# Designing a minibinder against a FabA-like domain

A surface that mixes nonpolar patches, charged side chains and an exposed strand edge poses a chemical problem: a binder must cover the first, complement the second and offer backbone hydrogen bonds to the third. The target here is a FabA-like domain protein from Bacteroidales. All structures and binding outcomes below are computed predictions, and none has been measured.

Target sequence: MELKNNLYTIVSKEGVGLMVSYTIKLIPSCAIYQAHFPGEPITPGVCIVQMAKELIEELLTEQTAVAHHLEITKVKNVKFLSIISPKEHQQITYQIKKLEQSEAEKTIEAQVVVLSEEKPMAKISLIMHVG

Starting minibinder: MILDFFVKILYFVYKKTNIKFDYSEPNSESFEKFIELYIKILKENSEELYEEFVKLLENNPEVLEAFYNLFSGGDVDDVDLSKFKFKR

In silico complex, binder last:
């Protein structure tokens, strides 16, 4: 299941190489927000993590011109610092802080900071398998 | 794989129903109600997803705790998802 164009859209990408930041726009009409929670839409933590994976897939696909599919095999650390609501945070930024690939192990280690107007909202550290 | 499945289940359940949760303060009782609702909706709409979800929950109690923390916005630390077989 892909959240891109269902829960969020990509607005812009800034940076060079693998040191990039994606600005995304949340979609308040998504069924997830209608149900979670009426009158107080909150982005589920699992979706916050999934969006990081999808944006890294987007980056790798753009750089190689080959479609990439990643599977999260380990959550090293995730900290949810503030609630992300499309009601108050229409756009958020995913900053890729670390993206280390291992060809031999077919893994990617990623560290991502999620921001709203320069305020850290979440910090995500993952290991993913390259399929 | 397990995380992608949980996102798929969450989206499937919320899309299939116009259900409004009053879930302003998450706790273990509220999470249990979410799980029960998910099981009901899956059983009524997709036997395949229902069987996969129930099997995942029965076989992997620590995965359920990680999903609770991810669902509720709690911190998650050092969870190895590769050891949980979802499909062969």
């Amino acid at each position: 299941m892909e959240l891109k164009n269902n829960l969020y859209t990509i607005v812009s990408k800034e940076g060079v190489g693998l040191m990039v930041s994606y600005t995304i726009k949340l979609i308040p009409s998504c069924a997830i927000y209608q149900a979670h929670f009426p009158g107080e839409p909150i982005t589920p933590g699992v979706c916050i993590v999934q969006m990081a994976k999808e944006l890294i897939e987007e980056l790798l696909t753009e750089q190689t011109a080959v479609a990439h599919h990643l599977e999260i095999t380990k959550v090293k650390n995730v900290k949810f610092l503030s609630i992300i609501s499309p009601k108050e945070h229409q756009q958020i930024t995913y900053q890729i802080k670390k993206l280390e690939q291992s060809e031999a192990e077919k893994t990617i280690e990623a560290q991502v900071v999620v921001l709203s107007e320069e305020k850290p909202m979440a910090k995500i550290s993952l290991i993913m398998h390259v399929g | 794989m397990i995380l992608d499945f949980f996102v798929k289940i969450l989206y499937f359940v919320y899309k299939k129903t116009n259900i409004k949760f009053d879930y302003s303060e998450p706790n273990s009782e509220s999470f249990e109600k979410f799980i029960e609702l998910y099981i009901k909706i899956l059983k009524e709409n997709s036997e395949e997803l229902y069987e996969e979800f129930v099997k995942l929950l029965e076989n992997n109690p620590e995965v359920l705790e990680a999903f609770y923390n991810l669902f509720s916005g709690g911190d998650v630390d050092d969870v190895d998802l590769s050891k949980f077989k979802f499909k062969r």

Each trial edits the parent, meaning the best design so far. Target residues are always labelled as such; all others belong to the binder.

## Trial 1

Is V79→A/D80→N/L81→D likely to harm binding?

Result: Yes, it is predicted to be harmful. In the parent, strand residue V79 and loop residue L81 form backbone hydrogen bonds with target V75 and T73, respectively, while D80 only grazes the target. Losing nonpolar bulk here may unsettle the pairing, but the variant cannot be placed reliably enough to tell.

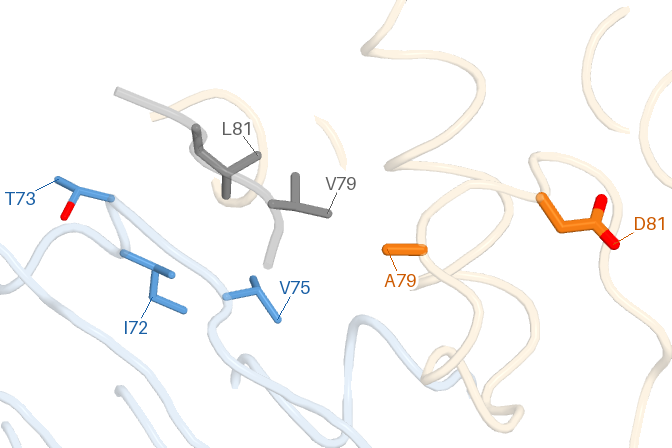
V79→A and L81→D, laid onto the parent's pose near target I72, T73 and V75, with old side chains gray, new ones orange and target residues blue. Here and below, any dashes link polar atoms that lie close in one sampled model; only those that persist from model to model count as bonds in the text.

## Trial 2

Evaluate Y11→F/Y14→W: better binder, worse binder, or equivalent?

Result: Roughly equivalent in the prediction, so the parent stays. In the first helix, Y11 touches target M1 and I32, and Y14 touches target I32, A35 and H36. Both replacements remain aromatic and might serve similarly, though the variant's position is uncertain.

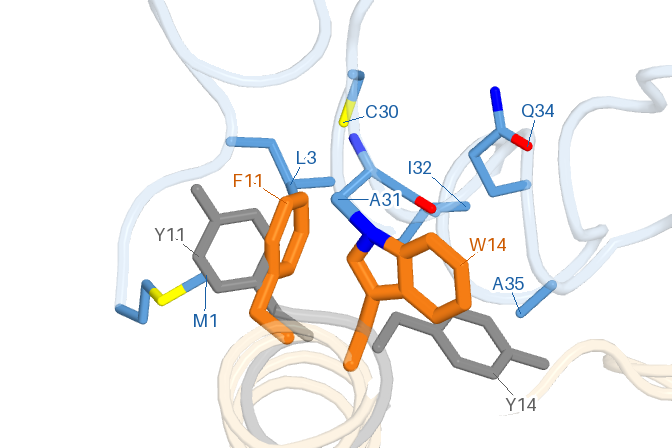
Y11→F and Y14→W near target M1, A31, I32 and A35.

## Trial 3

Would K20→R/V76→H/L81→M likely compromise the binder's hold?

Result: Yes, the predicted hold weakens. The parent's loop residue K20 meets target P38, strand residue V76 meets target V75, and L81 meets target T73. Polar histidine may suit its valine neighbour poorly, but no dependable pose shows which edit matters.

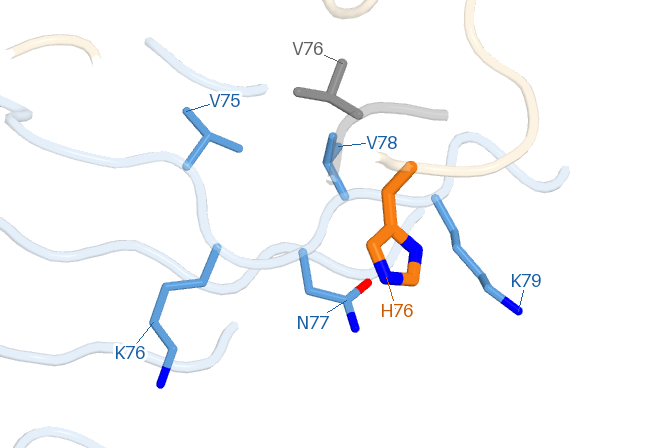
V76→H beside target V75, K76, N77, V78 and K79.

## Trial 4

Does F71→S/D77→N/D80→Y tend to improve or spoil binding?

Result: It tends to spoil predicted binding. F71, in the fourth helix, lies against target H36 in the parent, and D77 hydrogen-bonds to target N77. Serine removes an aromatic surface, a plausible cost, although the other edits and an unresolved pose leave the cause open.

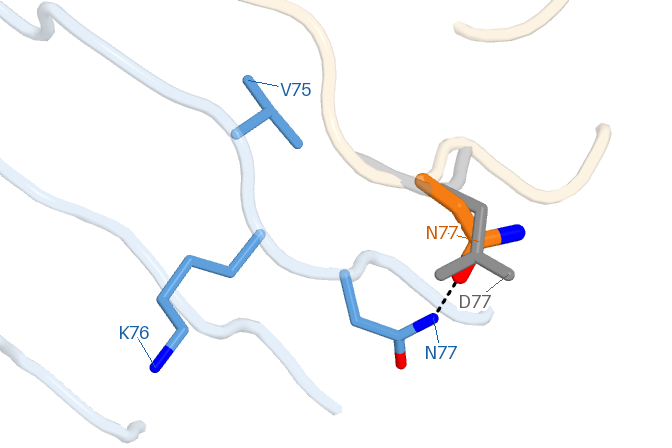
D77→N beside target V75, K76 and N77.

## Trial 5

In the model, does Y23→F/F71→R/D75→K tighten or loosen the complex?

Result: It loosens the modelled complex. The parent's loop residues Y23 and D75 contact target F37 and K79, respectively. Lysine at 75 could repel that target lysine, while arginine puts charge where F71's ring sat. Both explanations are tentative without a trustworthy pose.

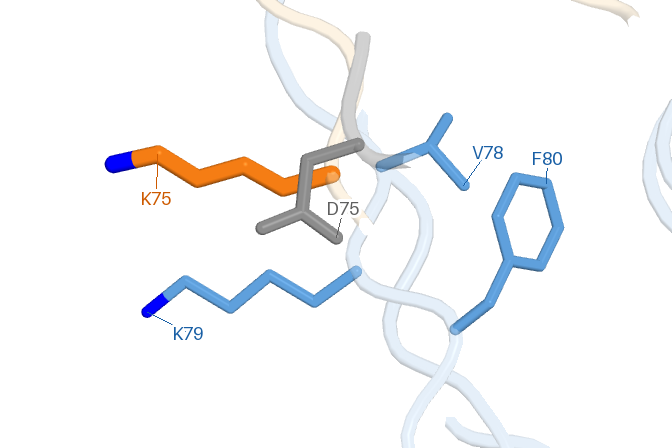
D75→K near target V78, K79 and F80.

## Trial 6

Statement: L70→R would impair recognition of the target. True?

Result: True, predicted recognition suffers. In the parent's fourth helix, L70 forms backbone hydrogen bonds with target G45 and V46 and nestles against target V46 and F80. A long, charged side chain probably fits these nonpolar surroundings badly, though the variant's placement is unclear.

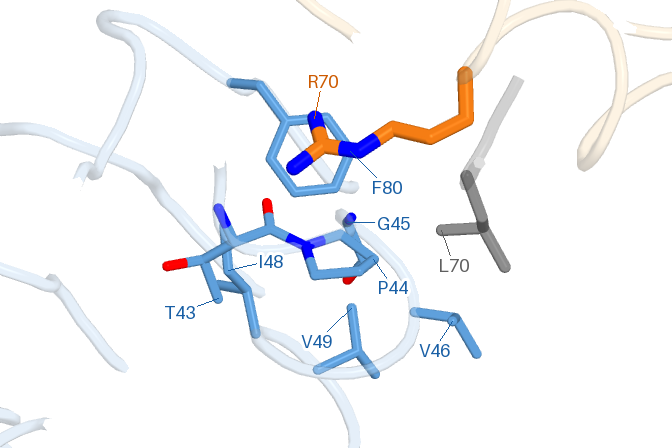
L70→R, laid onto the parent's pose near target P44, G45, V46, V49 and F80.

## Trial 7

Is K8→E likely to harm binding?

Result: No, a large benefit is predicted, and this becomes the parent. Either side chain at this first-helix position touches target M1. Elsewhere, Y14 gains a hydrogen bond to target H36, K15 reaches target A31, and L70 trades target F80 for target V75, while K20 leaves target P38. Glutamate may suit the target's positively charged amino terminus, but the local contact alone does not explain the gain.

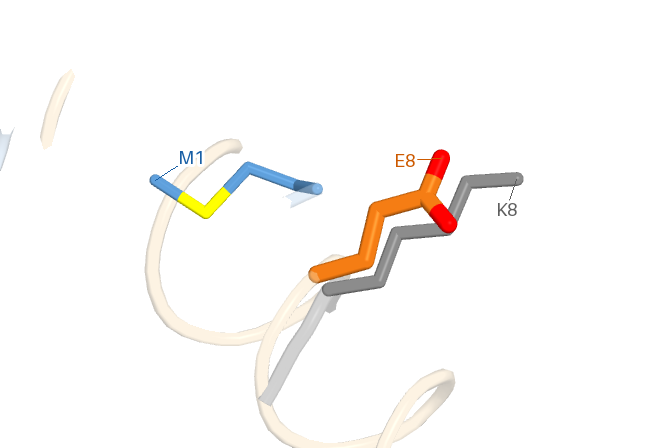
K8→E beside target M1.

## Trial 8

Evaluate K20→P: better binder, worse binder, or equivalent?

Result: A worse binder is predicted, and the parent stays. Proline touches target P38, where lysine now has no steady contact, but Y14 loses its hydrogen bond to target H36. Stiffening the loop may disturb the neighbouring helix more than the added contact repays.

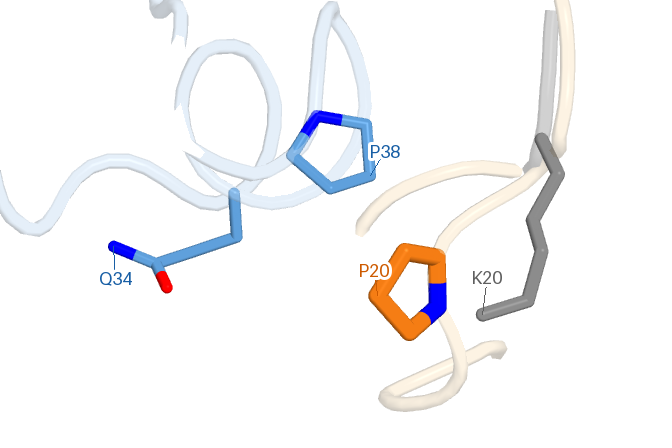
K20→P near target Q34 and P38, with the parent laid onto the new pose.

## Trial 9

Would Y23→L/G74→Y/V76→W likely compromise the binder's hold?

Result: Yes, the predicted hold weakens, so the edits are dropped. W76 keeps its backbone bonds and spreads across target G45, V46, V49, V75, V78 and F80. However, L23 loses tyrosine's hydrogen bond to target E40 and most contact with target F37, while loop position 74 still only brushes target F80. The first helix also loses contacts, including Y14's bond to target H36. Extra bulk may displace other parts of the interface.

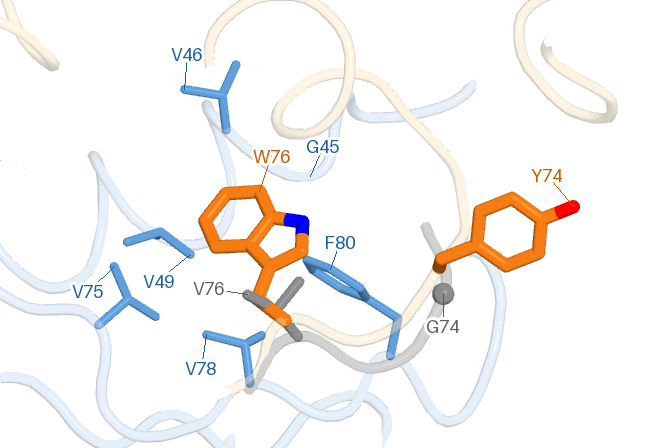
V76→W and G74→Y near target G45, V46, V49, V75, V78 and F80.

## Trial 10

Does Y14→S/S82→T tend to improve or spoil binding?

Result: It tends to improve predicted binding and becomes the parent. S14 keeps the hydrogen bond to target H36 and sits against target A31 and I32. L10 now touches target H36 and Y38 hydrogen-bonds to it, perhaps using space the tyrosine vacates. In the tail, T82 replaces a backbone bond to target T73 with a packing contact. Neither edit can be credited alone.

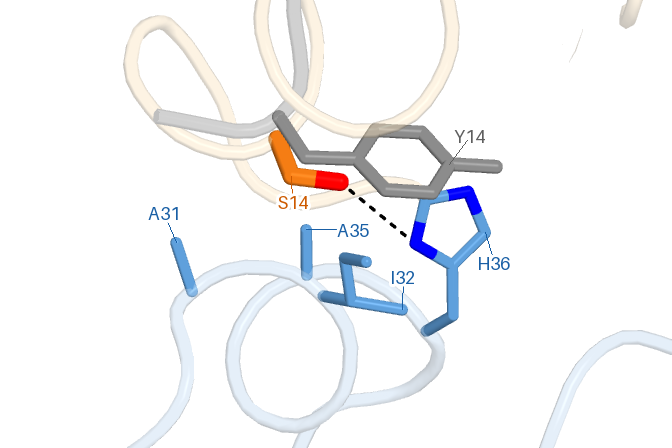
Y14→S beside target A31, I32, A35 and H36.

## Trial 11

In the model, does L81→I tighten or loosen the complex?

Result: It loosens the modelled complex and is discarded. Isoleucine keeps the backbone bond and contact with target T73 but loses leucine's contact with target I72. Branching closer to the backbone probably gives it the wrong reach.

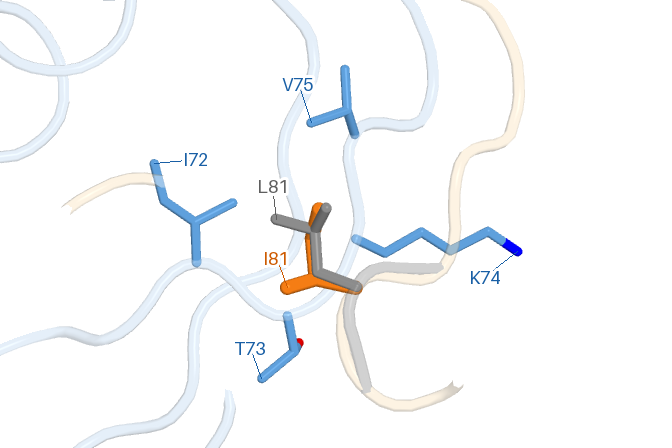
L81→I beside target I72, T73, K74 and V75.

## Trial 12

Statement: I39→S/F71→A/D78→N would impair recognition of the target. True?

Result: True, predicted recognition falls sharply, and the parent stays. A71 gives up the ring's contacts with target H36, F37 and P44. Strand residue N78 keeps its backbone bonds, but the salt bridge to target K74 becomes a hydrogen bond. Position 39, in the second helix, has no steady target contact either way, yet S14 and Y38 lose their bonds to target H36. These losses may add up.

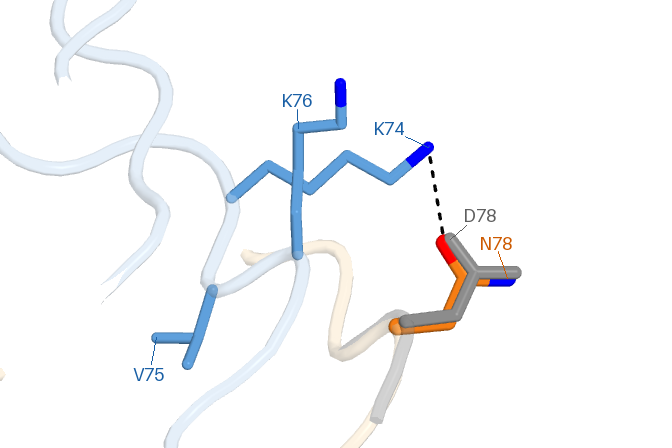
D78→N beside target K74, V75 and K76.

## Trial 13

Is M1→G/L3→F/D77→E likely to harm binding?

Result: No, it is predicted to help and becomes the parent. In the first helix, L3 touches only target I72, whereas F3 also reaches target V46, V49 and Q50. Position 1 remains marginal, E77 loses the hydrogen bond to target N77, and F71 gains contact with target V46. Fuller coverage of this largely nonpolar patch is a plausible explanation, although L3→F is not tested alone.

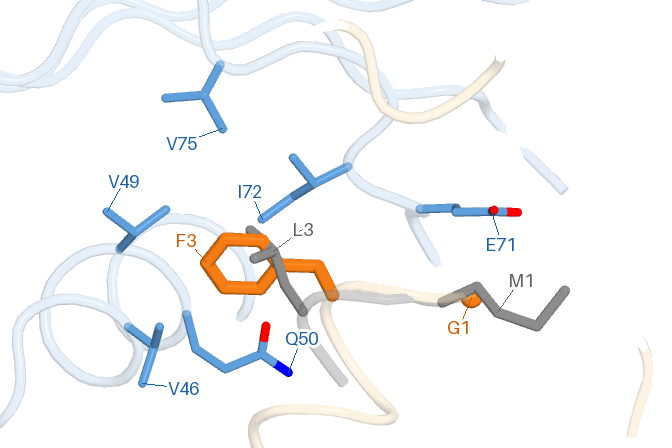
L3→F and M1→G near target V46, V49, Q50, E71, I72 and V75.

## Trial 14

Evaluate P61→A: better binder, worse binder, or equivalent?

Result: A far worse binder is predicted, so proline stays. Neither residue at this loop position steadily contacts the target. L70 gains contacts, but F3 leaves target Q50, Y11 loses a hydrogen bond to target N6, and K15 leaves target A31. Proline may help set the binder's shape; direct contacts do not explain so large a drop.

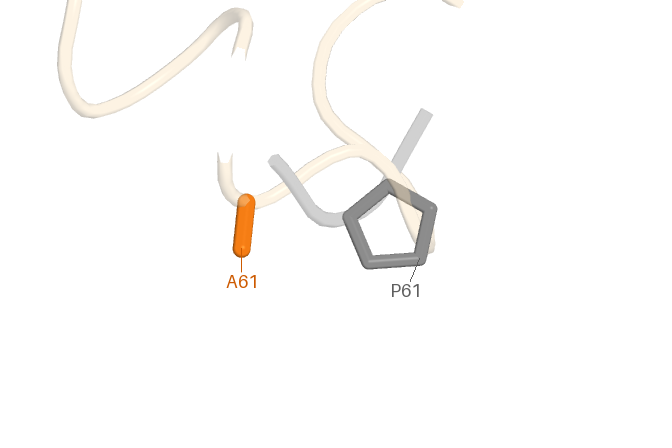
P61→A, with the parent laid onto the new pose and no target residue close enough to draw.

## Trial 15

Would F71→A/G74→E/D78→N likely compromise the binder's hold?

Result: Yes, the predicted hold weakens greatly, and the parent stays. A71 only skims target V46, E74 makes little contact, and N78 loses the salt bridge to target K74 while keeping its backbone bonds. F71→A/D78→N also appears in trial 12, which casts suspicion on the pair without separating their effects.

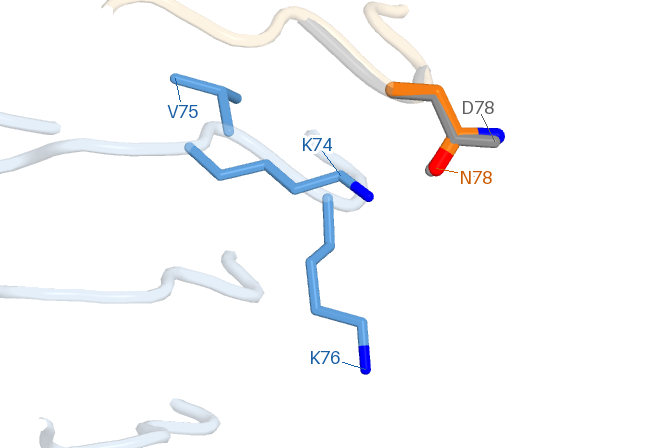
D78→N near target K74, V75 and K76.

## Trial 16

Does N59→E tend to improve or spoil binding?

Result: It tends to spoil predicted binding and is discarded. This third-helix position has no steady target contact before or after. F71 shifts from target V46 to target H36 and F37, L70 gains target V46, and K15 and V76 lose contacts. Any effect of the added charge is presumably indirect.

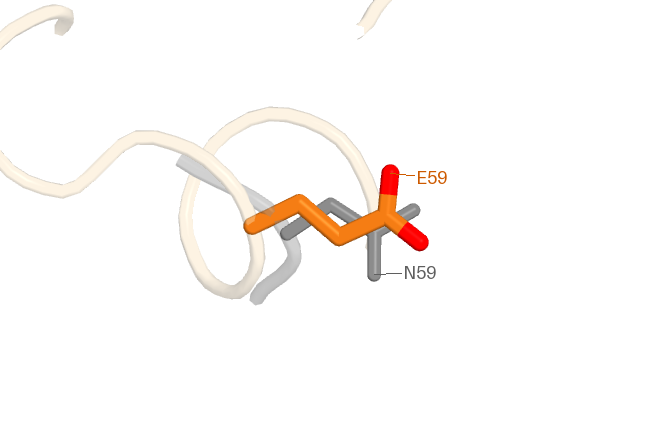
N59→E, with no target residue close enough to draw.

## What this target wants from a binder

The best design comes from trial 13 and carries M1→G/L3→F/K8→E/Y14→S/D77→E/S82→T. It is predicted to bind far better than the start, with a confidently modelled interface.

Final sequence: GIFDFFVEILYFVSKKTNIKFDYSEPNSESFEKFIELYIKILKENSEELYEEFVKLLENNPEVLEAFYNLFSGGDVEDVDLTKFKFKR

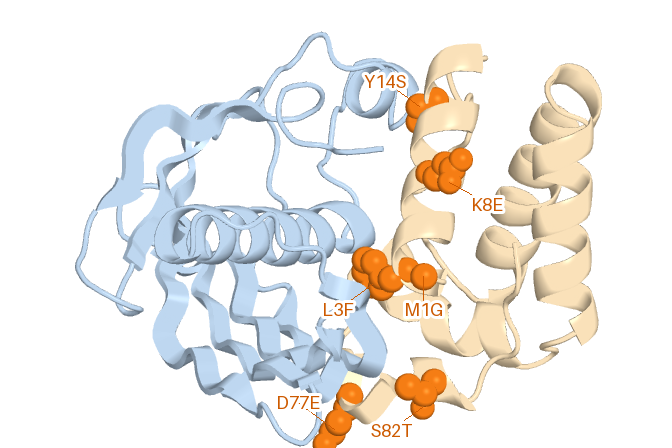
The final complex, with the target pale blue, the binder pale orange and side chains that differ from the start as orange spheres.

The predictions favor nonpolar coverage around target V46, V49 and I72, supplied by F3, F71 and L81, with L70 anchored to the backbone of target G45 and V46. Around target I32, H36 and F37, they favor the nonpolar surfaces of L10, Y11, Y23 and F34, with Y38 as a hydrogen-bond partner and room for a small serine at 14.

Along the target's strand edge, the favored design keeps backbone pairing through V76, D78, V79 and L81. Acidic D4, D75 and D78 meet target K53, K79 and K74, respectively, and glutamate at 8 gives the clearest predicted gain from one edit.

The predictions disfavor arginine at 70, isoleucine at 81, proline at 20 and combinations that remove F71's ring or D78's charge. They also favor retaining N59 and P61, even though neither steadily touches the target.